Student: The target is a VRR-NUC domain-containing protein: MALPGGKAISTVRINMAEPIIRESKVEKRCCEYAQGRGWWVSKFTAPGKKAVPDRVLIRGGIVLFIEFKRPGEEPTAQQYHRHKEMRKAGANVTWVDNFADFKNYIIAFE

The starting nanobody, numbered sequentially along its chain, is: DVQLQESGGGLVQAGGSLRLSCAASGSISSFDFMGWWRQAPGKEREFVARIKSGGNTLLADSVKGRFTISIDSAENTLALQMNRLKPEDTAVYYCFAMDYNSYWGQGTQVTVSS

Predicted complex (target, then binder):
């Protein structure tokens, strides 16, 4: 089935209303795991800047920004761009779509 | 697109040594860190060792004093020297690297017989 309009996919779902931020089951499990290991975990927002990572995690002077995706999804182009900017500024930014990889990431930074 | 390829696995008797290598398709210096994880049958994948771009290393308590992780700059590879191997070290060993994305190798089997 062809997309309506025959143009870029970006026009399929554009909504100017405030986005609904949803915590996935994977995100909740990951955050609880990190908290159990002594990480301070909070939602992250940056007024005026789109596509920032979902969460900030802090432990022992280490600050991580993590984007949570549904299983099998990758970051959008806008997220990749924003996250690259943050990494260029020196931030630790990554993304995960499953709990097993999240555990590996957290351990590697401790 | 990064690809990681492990080598050096095999069968060894307890007390023996093996050296694992992991070749990366891109410059190893571009990763925040690289490391080794392992998975024994019926168990979850577990951390073994990692090395950060600045040279700092971390090893799991179960392998401290026996395993050494290093970067071979001349070969552009990550290495894991495994000494005084024990049967409980038997597992598939996976190379791991991270920049913004996470990358896994396909694994190499290490079997330690008593």
């Amino acid at each position: 089935m062809a997309l309506p309009g025959g143009k870029a996919i970006s026009t399929v779902r554009i909504n100017m209303a405030e986005p609904i931020i949803r915590e996935s089951k994977v995100e909740k499990r990951c955050c609880e795991y990190a908290q159990g290991r002594g990480w301070w975990v909070s939602k992250f927002t940056a007024p005026g800047k789109k596509a920032v990572p979902d969460r900030v995690l802090i432990r022992g002077g280490i600050v991580l920004f993590i984007e949570f995706k549904r299983p099998g999804e990758e970051p959008t182009a806008q997220q990749y761009h924003r996250h690259k900017e943050m990494r260029k500024a020196g931030a630790n930014v990554t993304w995960v779509d499953n709990f097993a990889d999240f555990k590996n990431y957290i351990i590697a930074f401790e | 697109d990064v690809q990681l390829q492990e080598s050096g696995g095999g069968l060894v008797q307890a007390g023996g040594s093996l050296r694992l290598s992991c070749a990366a398709s891109g410059s190893i210096s571009s990763f925040d860190f690289m490391g080794w994880w392992r998975q024994a049958p019926g168990k979850e994948r577990e951390f073994v060792a990692r090395i950060k771009s600045g040279g700092n290393t971390l090893l799991a308590d179960s392998v401290k004093g026996r395993f050494t992780i290093s970067i071979d700059s001349a070969e552009n590879t990550l290495a894991l020297q495994m000494n005084r191997l024990k049967p409980e070290d038997t597992a598939v060993y996976y190379c791991f690297a991270m920049d913004y994305n996470s990358y896994w190798g396909q694994g190499t089997q290490v079997t330690v017989s008593s």

Tutor: Every structure and binding outcome here is a prediction from a modeled interface, not a measurement.

Student: The binder's Asn101 hydrogen-bonds to the target's Trp95. Would you expect N101A to loosen the binder's hold?

Tutor: Yes, the predicted hold loosens. Alanine only grazes Trp95 and has no side-chain group to hydrogen-bond with, which probably explains the loss. The binder's Arg50 also loses its bond to the backbone of target Glu110. The starting design remains our reference, the best so far.

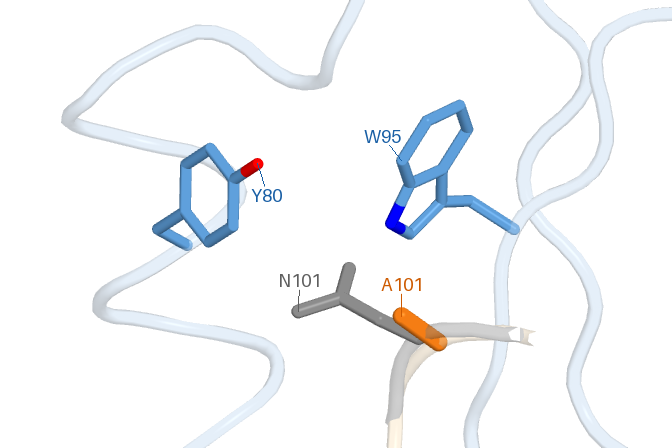
N101A beside target Tyr80 and Trp95, with the old side chain gray, the new one orange and target residues blue. The close-ups each come from a single predicted structure, whose polar contacts are dashed; the text follows the consensus of the predictions, so the two can differ.

Student: Binder Asp32 forms a salt bridge with target Arg87, and binder Arg50 bonds to the target backbone at Ala108 and Glu110. Binder Tyr100 nestles among the target's Pro75, Tyr80, His83, Arg87, Val93, Thr94 and Trp95, hydrogen-bonding to His83 and, through its backbone, Thr94. Does D32S+R50D+Y100F sacrifice binding strength?

Tutor: Yes, predicted strength falls sharply, and no reliable binding arrangement emerges. Removing a charge, reversing another and deleting a hydroxyl could each hurt, but their effects can't be separated.

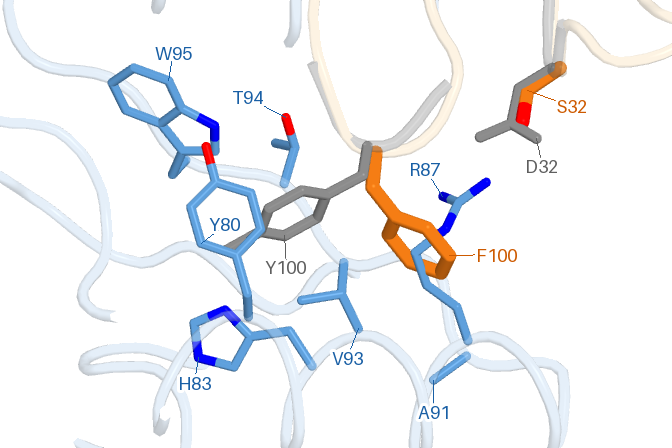
Y100F and D32S overlaid on the reference pose, near target His83, Arg87 and Trp95.

Student: Binder Phe33 rests against target Ala108 and Phe109, while binder Leu58 brushes target Ile107 and Glu110. What happens if we replace both, along with Tyr100, in F33L+L58R+Y100R?

Tutor: Predicted binding gets much weaker, with no trustworthy placement. Losing two aromatic rings while adding positive charge plausibly spoils the fit.

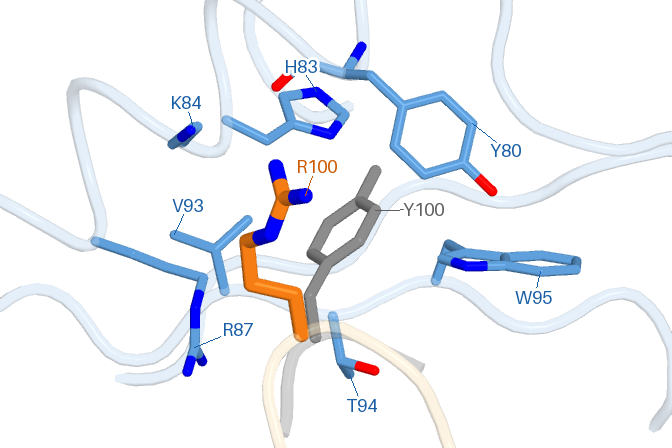
Y100R overlaid on the reference pose, near target Tyr80, His83 and Arg87.

Student: Would you expect D32N+Y100V, which changes two binder residues touching target Arg87, to loosen the hold?

Tutor: Yes, the modeled hold is far looser, and the binder's position is uncertain. Asparagine lacks the charge for a salt bridge and valine lacks tyrosine's reach, so either could contribute.

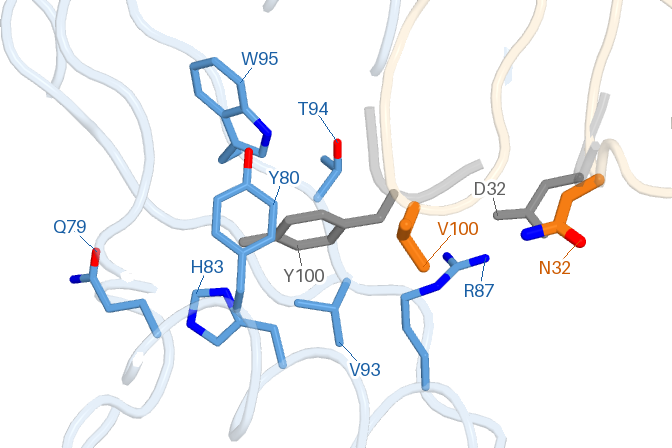
Y100V and D32N overlaid on the reference pose, near target His83, Arg87 and Trp95.

Student: Binder Gly54, in CDR2, has no lasting contact with the target. Does G54S sacrifice strength?

Tutor: No, predicted strength improves, and this candidate becomes the reference. Ser54 makes no lasting contact either, but binder Lys52 gains a hydrogen bond to the backbone of target Phe109. Serine is less flexible than glycine and may steady the loop.

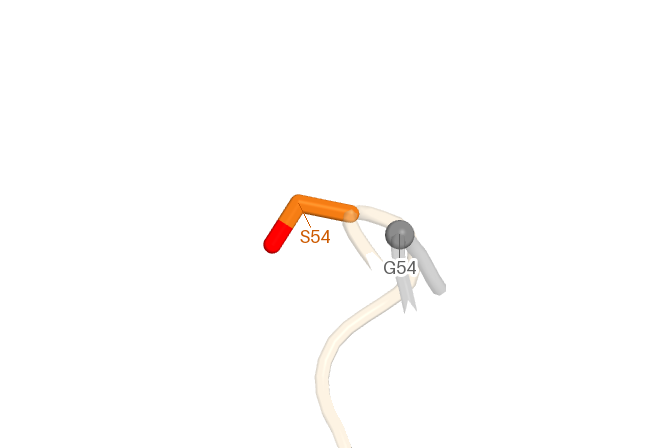
G54S, with no target residue close enough to be drawn.

Student: Binder Ser53 and Ser54 have no stable target partners, while Asn101 bonds to target Trp95. What happens with S53R+S54G+N101H?

Tutor: Binding is predicted to weaken. His101 keeps the Trp95 bond, and positions 53 and 54 stay unengaged. However, the Lys52 bond disappears, as does packing of binder Phe96 and Met98 against target Tyr105 and Phe109, respectively. These indirect losses may be the cause.

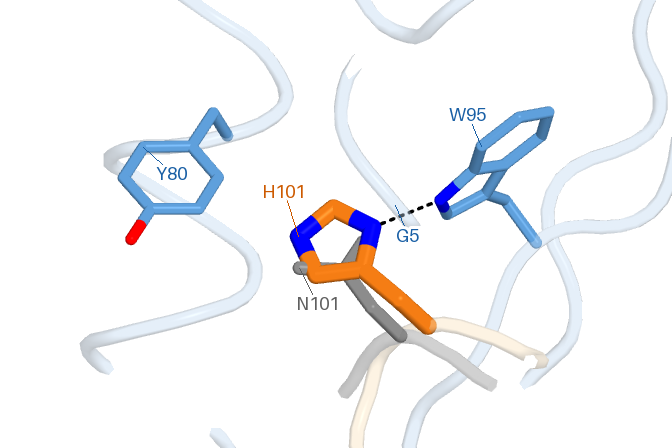
N101H with target Gly5, Tyr80 and Trp95.

Student: Would you expect K52F+N101H to loosen the hold? It replaces the binder residues that bond to target Phe109 and Trp95.

Tutor: No, the predicted hold is about the same, so the reference stays. Phe52 lies against Phe109, while His101 only skims target Tyr80 and Trp95. Binder Phe33 gains contact with target Tyr105, but binder Trp37, Arg50 and Phe96 give up contacts. Gains and losses seem to cancel.

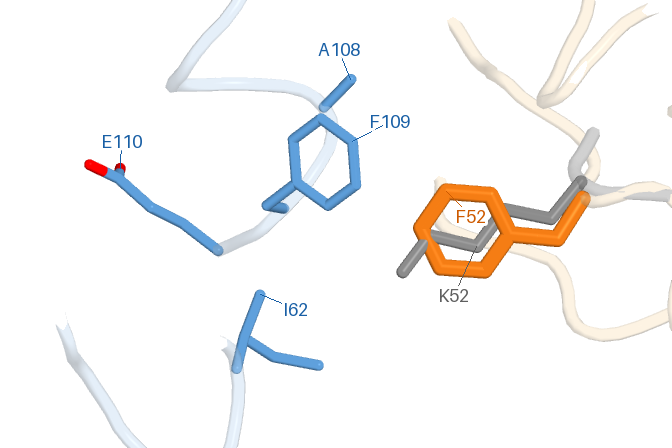
K52F with target Ile62, Ala108, Phe109 and Glu110.

Student: Does N101H alone, replacing just that partner of target Trp95, sacrifice strength?

Tutor: Yes, computed strength drops. His101 bonds to Trp95 and leans on target Tyr80, but the binder again loses those Lys52, Phe96 and Met98 contacts. The larger ring may shift its neighbors. This suggests that K52F compensates for it in the previous candidate.

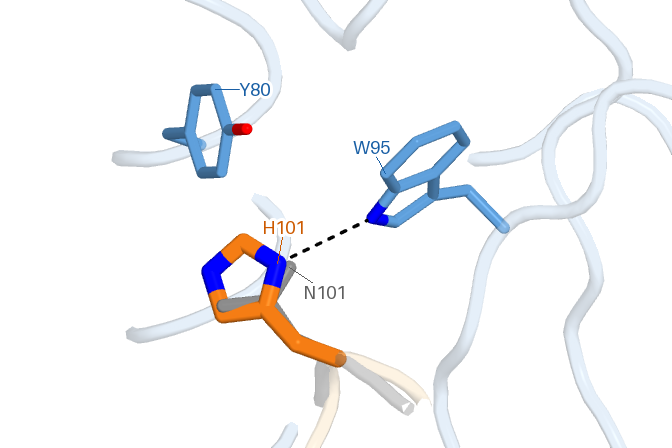
N101H with target Tyr80 and Trp95.

Student: Binder Met98 sits against target Tyr105 and Phe109. What happens if we change it along with Lys52 and Asn101, in K52F+M98H+N101H?

Tutor: Predicted binding improves, and all three changes enter the reference. His98 stays against Tyr105 and adds a hydrogen bond to target Thr94. His101 both bonds to and presses against target Trp95, and Phe52 meets target Phe109. Only M98H separates this candidate from K52F+N101H, so it earns the credit in this setting, probably because histidine offers the target's strand a polar partner while still packing against its helix.

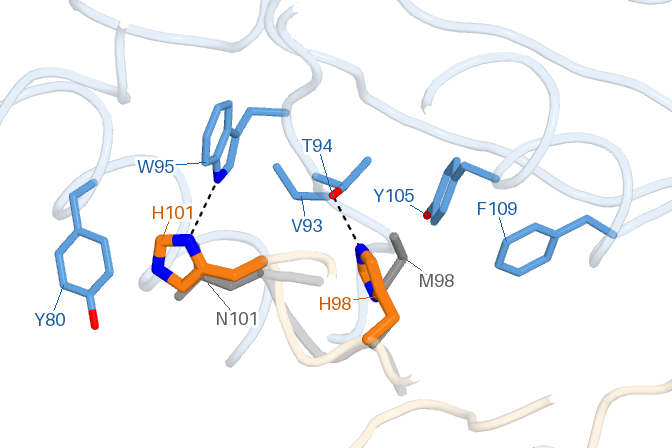
M98H and N101H with target Thr94, Trp95, Tyr105 and Phe109.

Student: Binder Tyr100 still lies between the target's His83 helix and Thr94 strand. Would you expect Y100P to loosen the hold?

Tutor: Yes, the predicted hold loosens greatly. Proline keeps the backbone bond to Thr94 and touches target Arg87, Thr94 and Trp95, but loses Pro75, Tyr80, His83 and Val93. This isolated change suggests that tyrosine's side chain matters, although proline may also strain the loop.

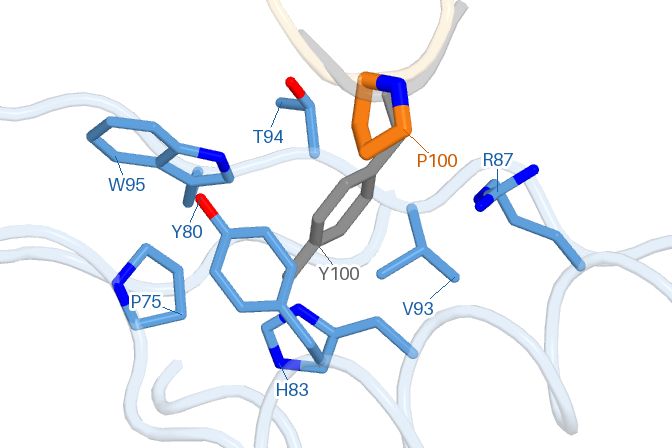
Y100P with target Pro75, Tyr80, His83, Arg87 and Trp95.

Student: Binder Phe52 contacts target Phe109, Leu58 grazes target Ile107, Ala108 and Glu110, and Tyr100 bonds to target His83. Does F52K+L58V+Y100F sacrifice strength?

Tutor: Yes, the predicted loss is large, with no dependable pose. Both candidates containing Y100F fare badly, hinting that the hydroxyl matters, but neither isolates it.

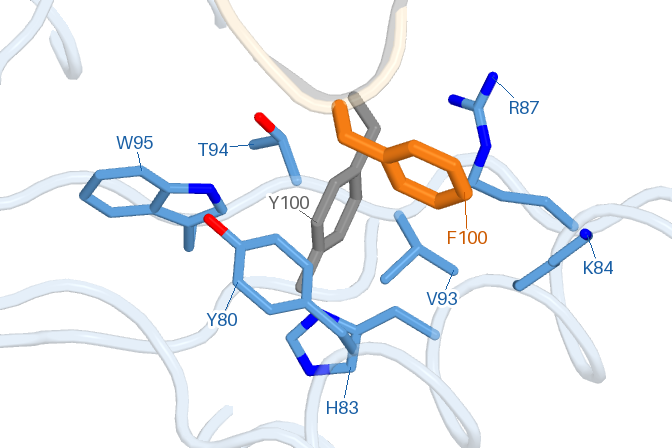
Y100F with target Tyr80, His83, Arg87 and Trp95.

Student: What happens with D32N alone, at the binder's salt bridge to target Arg87?

Tutor: Modeled binding gets weaker. Asn32 holds no lasting contact with the target. Since asparagine is close to aspartate in shape, the negative charge is probably what counts.

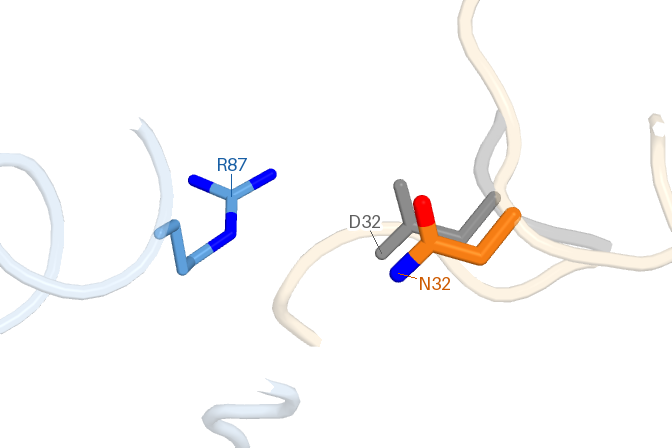
D32N with target Arg87.

Student: Binder Phe33 now touches target Tyr105, Ala108 and Phe109, while Asp32 and Tyr100 both meet target Arg87. Would you expect D32W+F33M+Y100S to loosen the hold?

Tutor: Yes, it is predicted to loosen severely, leaving no clear docking arrangement. The salt-bridging charge and two well-packed rings go at once, so no single change can take the blame.

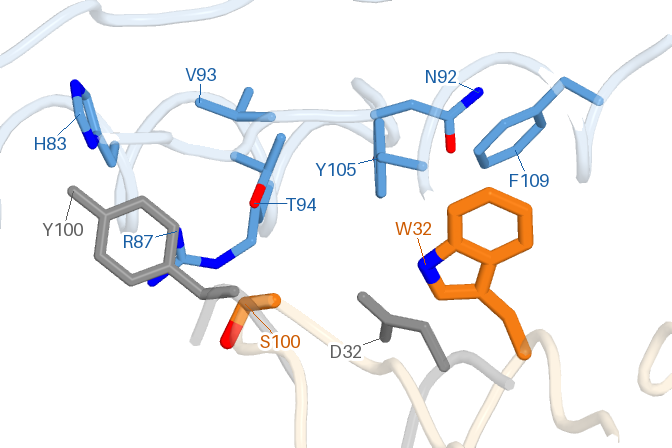
Y100S and D32W with target His83, Arg87, Thr94 and Phe109.

Student: Binder Arg50 bonds to the backbone of target Ala108, Leu58 lightly touches that same region, and Tyr100 bonds to target His83. Does R50Y+L58F+Y100R sacrifice strength?

Tutor: Yes, expected strength is far lower. The pose is too uncertain for contacts to explain why, though arginine at binder position 100 might be repelled by target Arg87.

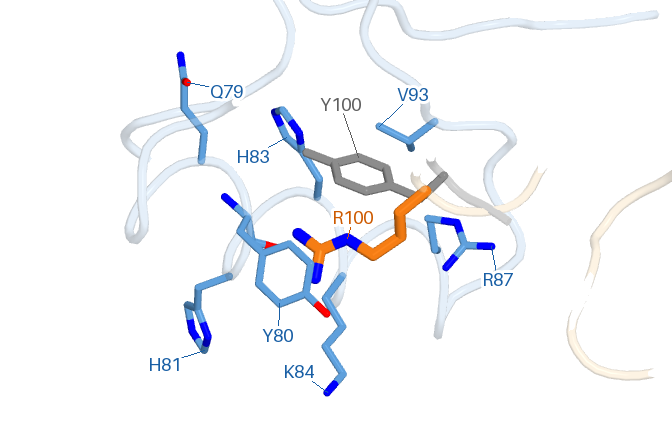
Y100R overlaid on the reference pose, near target Tyr80, His83, Lys84 and Arg87.

Student: What happens with L58Y+Y100M, changing the binder's light contact near target Ile107 and its extensive one around target His83?

Tutor: Predicted binding gets much weaker, again without a reliable placement. Methionine is hydrophobic but has neither a flat ring nor a hydroxyl, which may be the trouble, though L58Y could contribute.

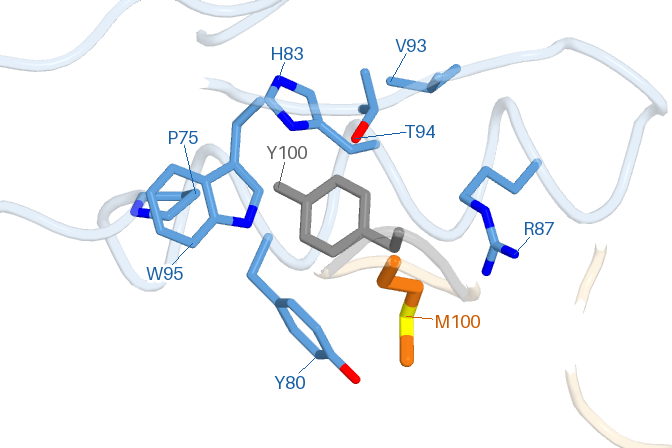
Y100M overlaid on the reference pose, near target Tyr80, His83 and Trp95.

Student: Binder Leu58 still only brushes target Ile107, Ala108 and Glu110, and binder Ser102 has no steady partner. Would you expect L58K+S102N to loosen the hold?

Tutor: No, the predicted hold tightens, making this the reference. Lys58 hydrogen-bonds to the backbone of Ile107 and Glu110 and rests against Glu110, while Asn102 just reaches target Asp101. Lysine's long, positive side chain plausibly suits the exposed carbonyls where the target's helix ends, although neither change is tested alone.

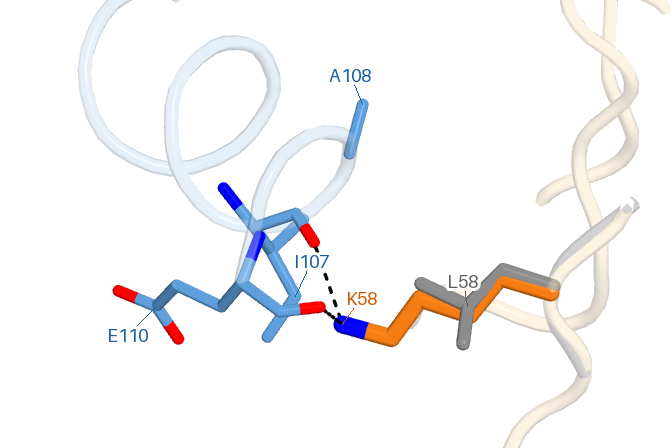
L58K with target Ile107, Ala108 and Glu110.

Student: Which design is best overall?

Tutor: The one carrying K52F+G54S+L58K+M98H+N101H+S102N, which is predicted to bind far better than the start: DVQLQESGGGLVQAGGSLRLSCAASGSISSFDFMGWWRQAPGKEREFVARIFSSGNTKLADSVKGRFTISIDSAENTLALQMNRLKPEDTAVYYCFAHDYHNYWGQGTQVTVSS

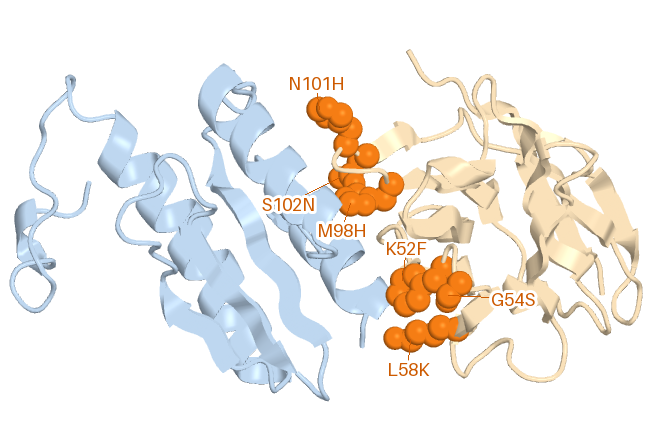
The final complex, with the target pale blue, the binder pale orange and side chains that differ from the start as orange spheres.

Student: What does this target want from a binder?

Tutor: The predictions favor tyrosine at binder position 100, with its ring between helix and strand and a hydrogen bond to target His83. They also favor a negative charge at 32, facing target Arg87. Histidine at 98 suits target Thr94 and Tyr105, whereas histidine at 101, against target Trp95, is unfavorable alone and is carried forward only alongside binder Phe52 and His98.

Around the end of the target's last helix, the favored design presents aromatic rings at 33 and 52 and long, positive hydrogen-bond donors at 50 and 58, with Ser54 perhaps steadying CDR2. In the framework, Trp37 and Trp104 meet target Asn104, Glu44 pairs with target Lys103, and Phe47 covers target Ile107, though no candidate tests these.

The predictions argue against neutralizing binder Asp32, trimming position 101 to alanine and, above all, replacing Tyr100. Every candidate lacking that tyrosine is predicted to bind far more weakly, though only the proline change is tested alone.